# A nanobody against the anaerobic ribonucleoside-triphosphate reductase activating protein

The nanobody covers a mixed surface of its target: a hydrophobic patch formed by a helix and neighbouring strands, a loop near the N-terminus with exposed backbone groups, and part of the C-terminal region. The target is the anaerobic ribonucleoside-triphosphate reductase activating protein from Gammaproteobacteria.

Target sequence: MFNYLTPQVVLQEVPGEVSLLFTITGCALKCEGCHSPEIHDPNYGQPLTEADYIKWLDKYQALISCVVFFGGEWQSDQLIICLSIAKKRGLKTCLYTGKDKLSKPILAQLDYVKYGRWQPKLGGLDKATTNQRFVNVHTGELLNAKFQTH

Starting nanobody: QVQLVESGGGLVQPGGSLRLSCAASGFNINDVYMNWVRQPPGKGLEWVSAILPALDLIYYADSVEGRFTIIRDNDKKMVYLQMTSLKTEDTAVYYCARVEGPLRGKGLGRYDPEGQGTQVTVSS

Folding the sequences together gives this model.
């Protein structure tokens, strides 16, 4: 069962989309330089039931075009279910992961992926030096350029 | 040409109120989602509120719900943000933004601020 933080509408995290962001707690990868160690606690936040997920989607359906998850790939079965529900509603799907690869079943549910763990020296998607990659899953196209100018 | 002009910001104490204005020209505000976004010092843009056309649907970020009210005046081509019970974390430059709806791969959506914004500072 995911634990999550209250979802937020975001306009910049998936270029060209108005997204509902679900931040999933409990990442075990121990990203170096962690600023909020409580987010790595899998019990931090609140449980994301399927009923609650549907309620959030119902609330924002007319506003949003995309659902984006920060984390959650370590609970792949629940992540796949959530992404599938969004796809059936006609929403695009995106995952931000610290990993460099994802399993085929997860990728089948995604339109976009941001790969790569946070490395302070390299910066984020807005920096040419970043190790992070924002990718269109269907084409393989690297979309990092969309983060560097508006 | 599209133009959005924000005004009404200022310095207030915690618990105070302000009303921000957004004057729109060059498009029909009835045809687009009108939004307020804000940029706190040293941070990225944060979505605040949206008012959708035709459906009168109104949305707020959880951090402002119950304190802020978005208002659209179609005759004057204005969008307002009535802010009450202001907190220090509400300090930001506030922008209005139009969004033409979710458009993937076509580049038709406009999500970035187009005006100069208006500064709101909540400080004791």
């Amino acid at each position: 069962m995911f634990n999550y933080l209250t979802p937020q509408v975001v306009l910049q995290e998936v270029p060209g989309e108005v997204s509902l962001l679900f931040t999933i707690t409990g990442c075990a990868l121990k990203c170096e330089g962690c600023h909020s160690p409580e987010i790595h606690d899998p019990n931090y936040g609140q449980p994301l039931t399927e009923a609650d997920y549907i309620k959030w989607l119902d609330k924002y359906q007319a506003l949003i075009s995309c659902v984006v998850f920060f984390g959650g790939e370590w609970q792949s079965d629940q992540l796949i279910i959530c992404l599938s529900i969004a796809k059936k509603r006609g929403l695009k799907t995106c995952l931000y992961t610290g990993k460099d690869k994802l399993s085929k079943p997860i990728l089948a549910q995604l339109d976009y992926v941001k790969y790569g763990r946070w490395q302070p020296k390299l910066g984020g998607l807005d920096k040419a030096t970043t190790n992070q990659r924002f990718v269109n899953v269907h084409t393989g196209e690297l979309l990092n350029a969309k983060f560097q100018t508006h | 040409q599209v133009q959005l002009v924000e005004s009404g910001g200022g310095l207030v104490q915690p618990g105070g109120s302000l009303r921000l204005s957004c004057a729109a020209s060059g498009f029909n505000i009835n045809d687009v989602y009108m939004n307020w976004v804000r940029q706190p010092p040293g941070k990225g843009l944060e979505w605040v509120s949206a008012i959708l056309p035709a459906l009168d649907l109104i949305y707020y970020a959880d951090s402002v719900e119950g304190r802020f009210t978005i208002i659209r005046d179609n005759d004057k081509k204005m969008v307002y943000l009535q802010m009450t019970s202001l907190k220090t974390e509400d300090t930001a430059v506030y922008y209005c933004a139009r969004v033409e709806g979710p458009l993937r791969g076509k580049g038709l959506g406009r999500y970035d601020p187009e005006g100069q914004g208006t500064q709101v500072t909540v400080s004791s």

Residues are numbered sequentially along each chain, not by an antibody scheme. All structures and outcomes here are computed, and no experiment backs any statement about binding.

In the starting model, the binder's Y33, W47 and Y59 gather around target L63, while its L52 rests against target A62. Along the target's N-terminal loop, binder L45 meets target Q12, and binder Y111 hydrogen-bonds to the backbone of target G16. Each trial makes one mutation in the best design so far.

## CDR1 and CDR2 at the target helix

Trial 1 makes Y33R in CDR1, and the result is a large predicted loss. The tyrosine packs against target L63, whereas the arginine variant cannot be placed reliably on the target. A long, charged side chain is probably costly beside this hydrophobic residue. The starting design stays.

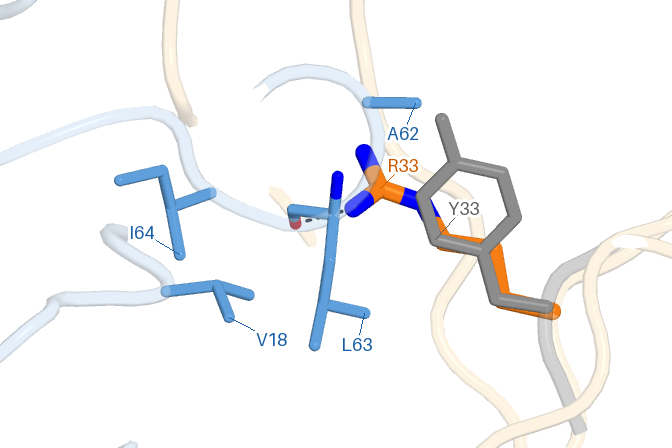
Y33R beside target V18, A62, L63 and I64, with the old side chain in gray, the new one in orange and target residues in blue. Each close-up shows one of several predicted models, with close polar atoms joined by dashes; the discussion ignores those that don't recur across predictions.

Trial 2, Y59T in CDR2, ranks far lower and is set aside. Binder Y59 lies against target Y60 and L63, and with threonine no dependable complex emerges. The short side chain presumably cannot cover the surface that the aromatic ring spans.

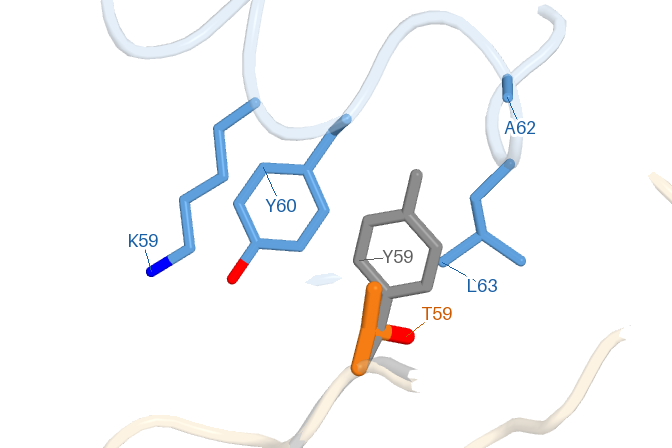
Y59T laid onto the earlier design's pose, near target K59, Y60, A62 and L63.

## CDR3 and the stretch toward the last framework strand

In trial 3, L103D in CDR3 is predicted to improve binding. Neither side chain holds a lasting contact with the target, but elsewhere binder N35 now meets target L11, and binder L52 reaches target L63. Replacing a hydrophobic residue with a charged one may change how the loop settles, although the contacts give no direct explanation. L103D is carried forward.

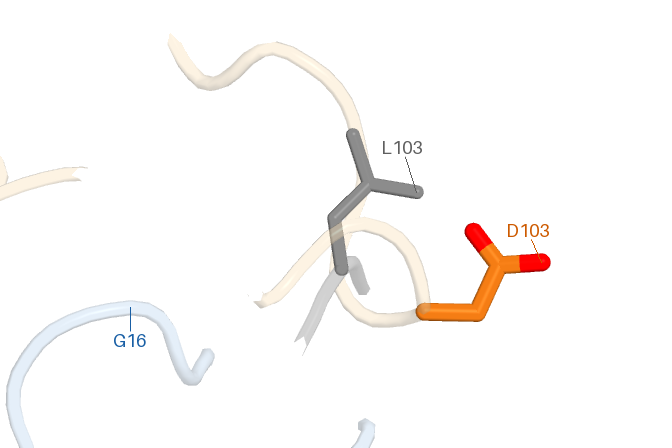
L103D with target G16.

Trial 4 introduces G109S further along the chain and leaves the ranking essentially unchanged. Glycine only grazes target P15 and G16; serine does the same and also brushes target T149. Binder D62 gains packing against target W56, with no evident benefit. The small hydroxyl group seems merely tolerated, and glycine stays.

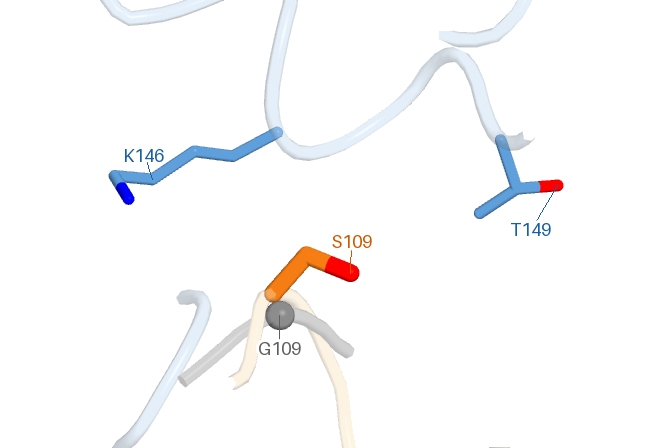
G109S near target K146 and T149.

L108M, in trial 5, ranks about level with the best design so far and is not kept. A glancing contact with target G16 gives way to an equally faint one with target K146, and binder N35 leaves target L11. Neither hydrophobic side chain appears buried enough to matter.

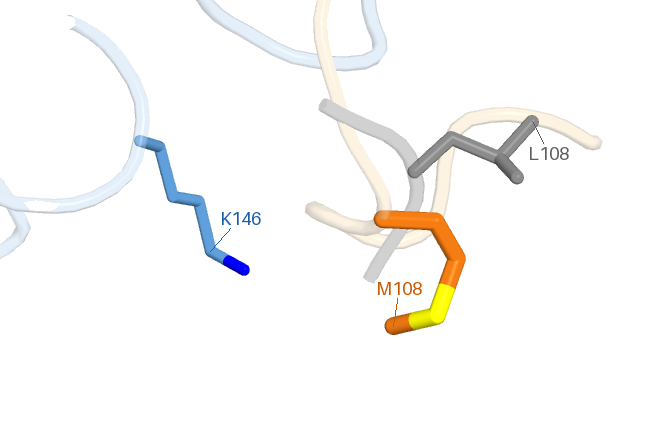
L108M next to target K146.

## The helix and the C-terminal region

Trial 6 tests Y59V, which the calculation strongly disfavors. The ring that covers target Y60 and L63 is gone, and the model finds no trustworthy arrangement for the pair. Valine is nonpolar, so hydrophobicity alone seems insufficient without tyrosine's reach and flat face. Binder Y59 stays.

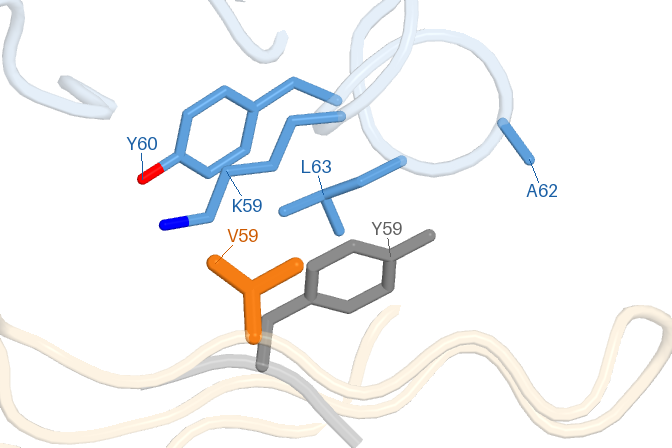
Y59V with target K59, Y60, A62 and L63.

In trial 7, R110D is predicted to impair binding. In the best design so far, R110 lies against target Q12 and F147 and hydrogen-bonds to the backbone of the latter. Aspartate keeps no stable contact, the pose shifts, and packing is lost between binder N35 and target L11 and between binder Y111 and target E17. A short carboxylate probably lacks both the reach and the hydrogen-bond donors that suit this site. Arginine is retained.

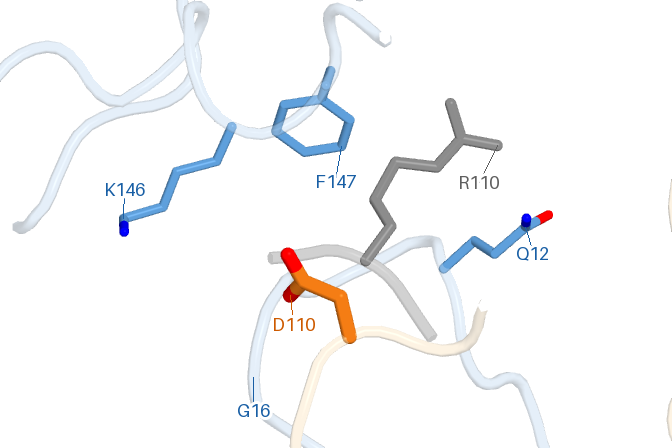
R110D among target Q12, G16, K146 and F147.

Trial 8 makes Y33A, with no appreciable predicted change. Alanine gives up the ring's contact with target L63, while binder Y111 replaces binder N35 against target L11. The ring at position 33 therefore looks dispensable, unlike the one at 59, although both touch the same leucine. The mutation is not adopted.

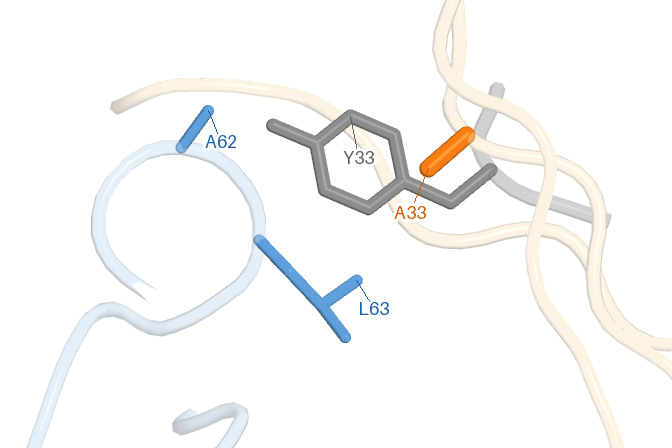
Y33A beside target A62 and L63.

Y33P, in trial 9, also comes out about even and is left behind. Proline loses touch with target L63, the same exchange occurs at target L11, and binder R110 releases target F147. Since both alanine and proline are tolerated, the predicted loss with Y33R likely comes from what arginine adds rather than from the missing ring.

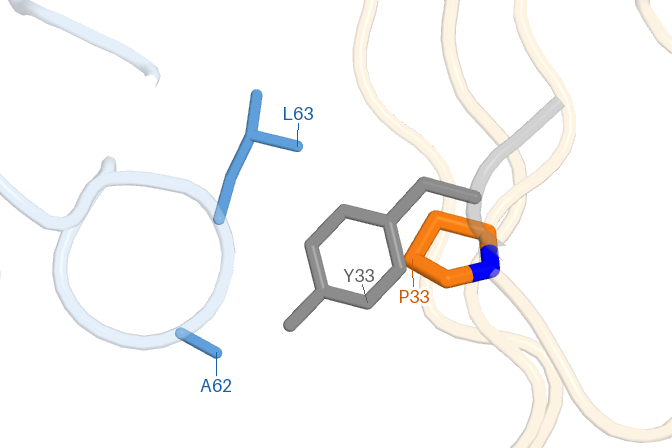
Y33P beside target A62 and L63.

## Along the target's N-terminal loop

Trial 10 makes D112E and yields a large predicted gain. By this stage the aspartate only skims target Q12 and T149, and glutamate skims Q12 alone. The neighbours change more: binder R110 moves its hydrogen bond from the backbone of target F147 to that of target Q12. Binder Y111 drops its bond to target G16 and takes over from binder N35 against target L11.

The extra methylene may let this stretch sit better while keeping its charge, but the contacts do not account for the size of the effect. D112E joins L103D in the best design so far.

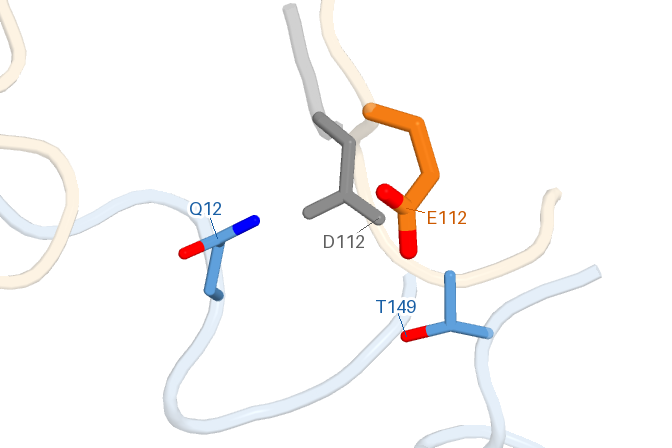
D112E near target Q12 and T149.

With R110F in trial 11, the design ranks lower. Arginine bonds to the backbone of target Q12 and lies along target Q12, P15 and F147, whereas phenylalanine rests on target L11 instead. The ring has no hydrogen-bond donor, and its new hydrophobic contact apparently does not compensate. R110 remains.

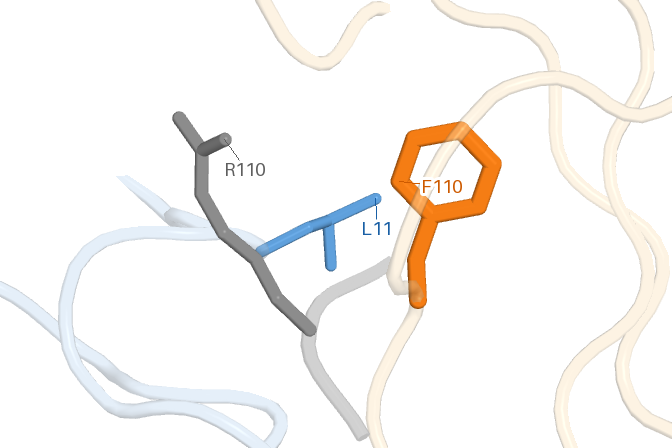
R110F near target L11, with the old binder laid onto the new pose.

Trial 12, G107L, is neither favored nor disfavored by the calculation. Glycine has no persistent contact, while leucine packs against target G16 and V18 and forms a backbone-to-backbone hydrogen bond with that glycine. The cost of losing a flexible residue may offset these additions, so a fuller interface need not rank higher. Binder G107 stays.

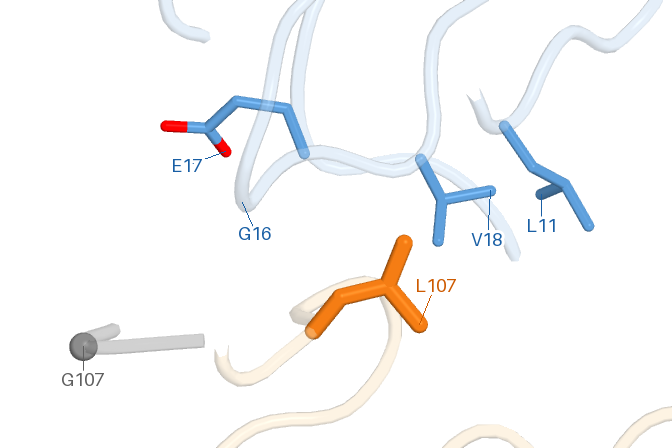
G107L with target L11, G16, E17 and V18, the old binder laid onto the new pose.

## Across the helix and the adjoining loops

Trial 13 brings Y59N, a large predicted loss. Tyrosine's packing against target Y60 and L63 is replaced by a complex too uncertain to interpret. A small polar amide is probably a poor partner for these aromatic and aliphatic side chains, and the mutation is dropped.

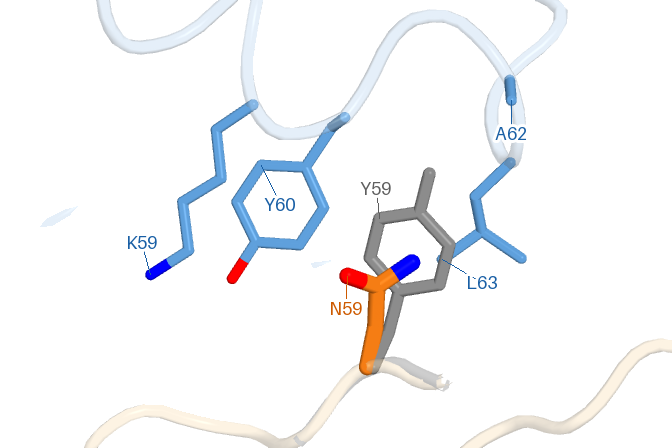
Y59N laid onto the earlier design's pose, near target K59, Y60, A62 and L63.

In trial 14, P102G in CDR3 ranks higher. Proline makes no sustained contact, but the glycine backbone hydrogen-bonds to the backbone of target G16 and to target E17 and S65. Proline restricts the chain and has no amide hydrogen; glycine supplies that donor and likely lets the loop approach closely. P102G is carried forward with L103D and D112E.

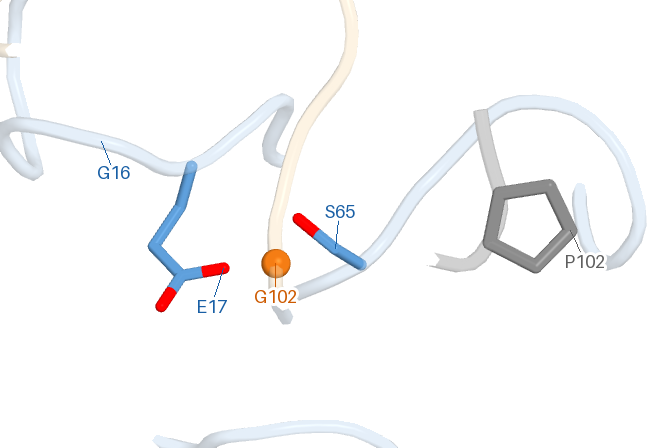
P102G with target G16, E17 and S65, the old binder laid onto the new pose.

Trial 15 changes the same position with G102Y, which is predicted to impair binding severely. Tyrosine hydrogen-bonds to the backbone of target A62, L63 and I64 and packs against the last two. However, the glycine's bonds disappear, and binder W47 and V99 both lose target L11. The bulky ring seems to gain its contacts by displacing a better arrangement, so glycine is kept.

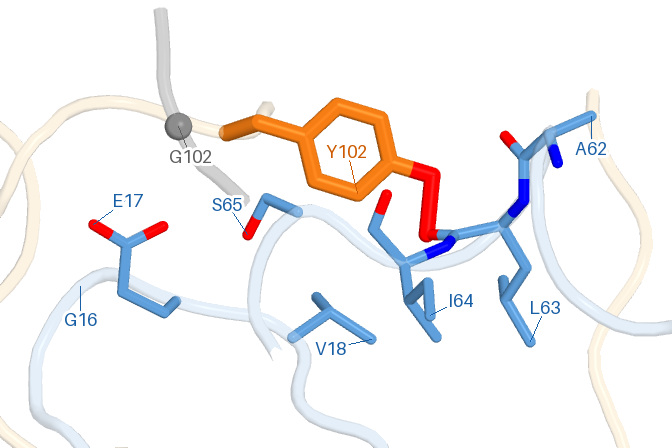
G102Y among target G16, E17, A62, L63, I64 and S65.

Trial 16 repeats R110F, now alongside G102, and it ranks far lower. Arginine bonds to the backbone of target Q12 and spans target Q12, P15, K146 and F147; phenylalanine keeps only the packing against Q12. Binder A50 also loses target L63, binder V99 loses target L11, and binder G102 loses its bond to target G16. The penalty exceeds that in trial 11, perhaps because R110 now helps hold CDR3 in place. Arginine stays.

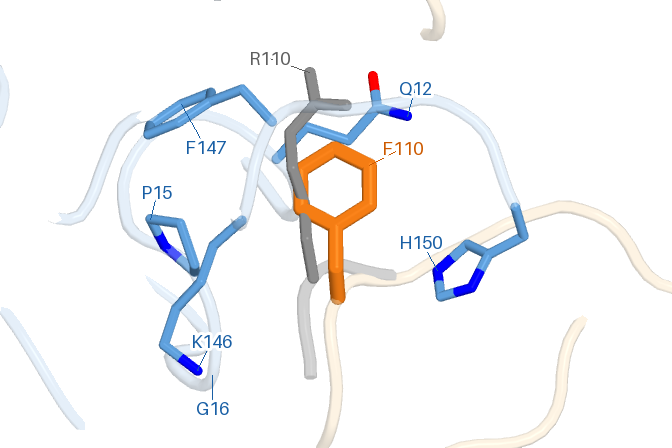
R110F among target Q12, P15, G16, K146, F147 and H150.

Y59Q, in trial 17, is heavily disfavored by the calculation and is not kept. Without the ring against target Y60 and L63, the binder again has no reliable placement. Glutamine is longer than asparagine, but added length apparently cannot substitute for an aromatic surface.

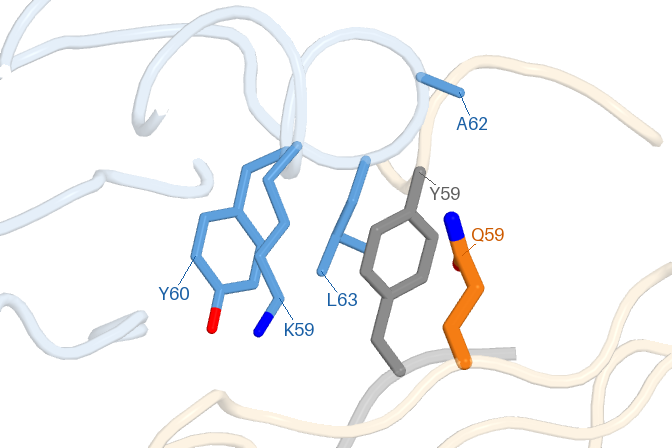
Y59Q with target K59, Y60, A62 and L63.

## The whole interface

The best design overall comes from trial 14 and carries P102G, L103D and D112E. It ranks far higher than the start, and its interface is predicted with confidence.

Final nanobody: QVQLVESGGGLVQPGGSLRLSCAASGFNINDVYMNWVRQPPGKGLEWVSAILPALDLIYYADSVEGRFTIIRDNDKKMVYLQMTSLKTEDTAVYYCARVEGGDRGKGLGRYEPEGQGTQVTVSS

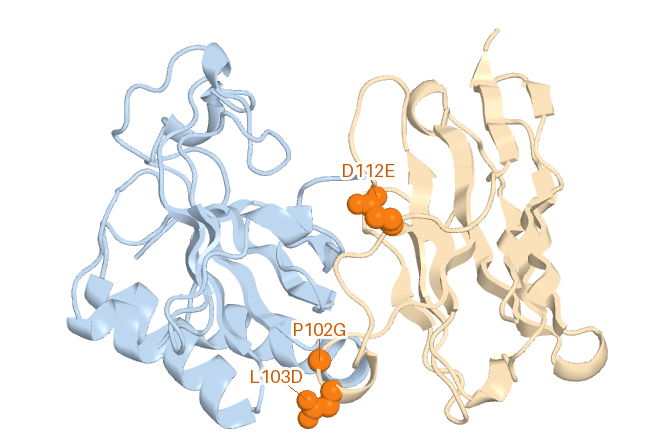
The final complex, with the target in pale blue, the binder in pale orange and the side chains that differ from the start as orange spheres.

The predictions favor a binder that surrounds target L63 with hydrophobic and aromatic side chains, here Y33, W47, A50, L52 and Y59, and covers target L11 with W47, V99 and Y111. Only positions 33 and 59 in these groups are varied. At 59 the calculation wants tyrosine and strongly disfavors threonine, valine, asparagine and glutamine, with other aromatics untested. Position 33 accepts alanine or proline, but arginine is best avoided.

At the target's N-terminal loop, the predictions favor hydrogen bonds to exposed backbone. Binder position 102 does best with glycine, whose main chain reaches target G16, E17 and S65, and less well with rigid proline or bulky tyrosine. Position 110 prefers arginine, a long donor that links target Q12 to the C-terminal region, over aspartate or phenylalanine. Aspartate at 103 and glutamate at 112 are favored despite little direct contact, while the substitutions tried at 107 to 109 offer no predicted advantage.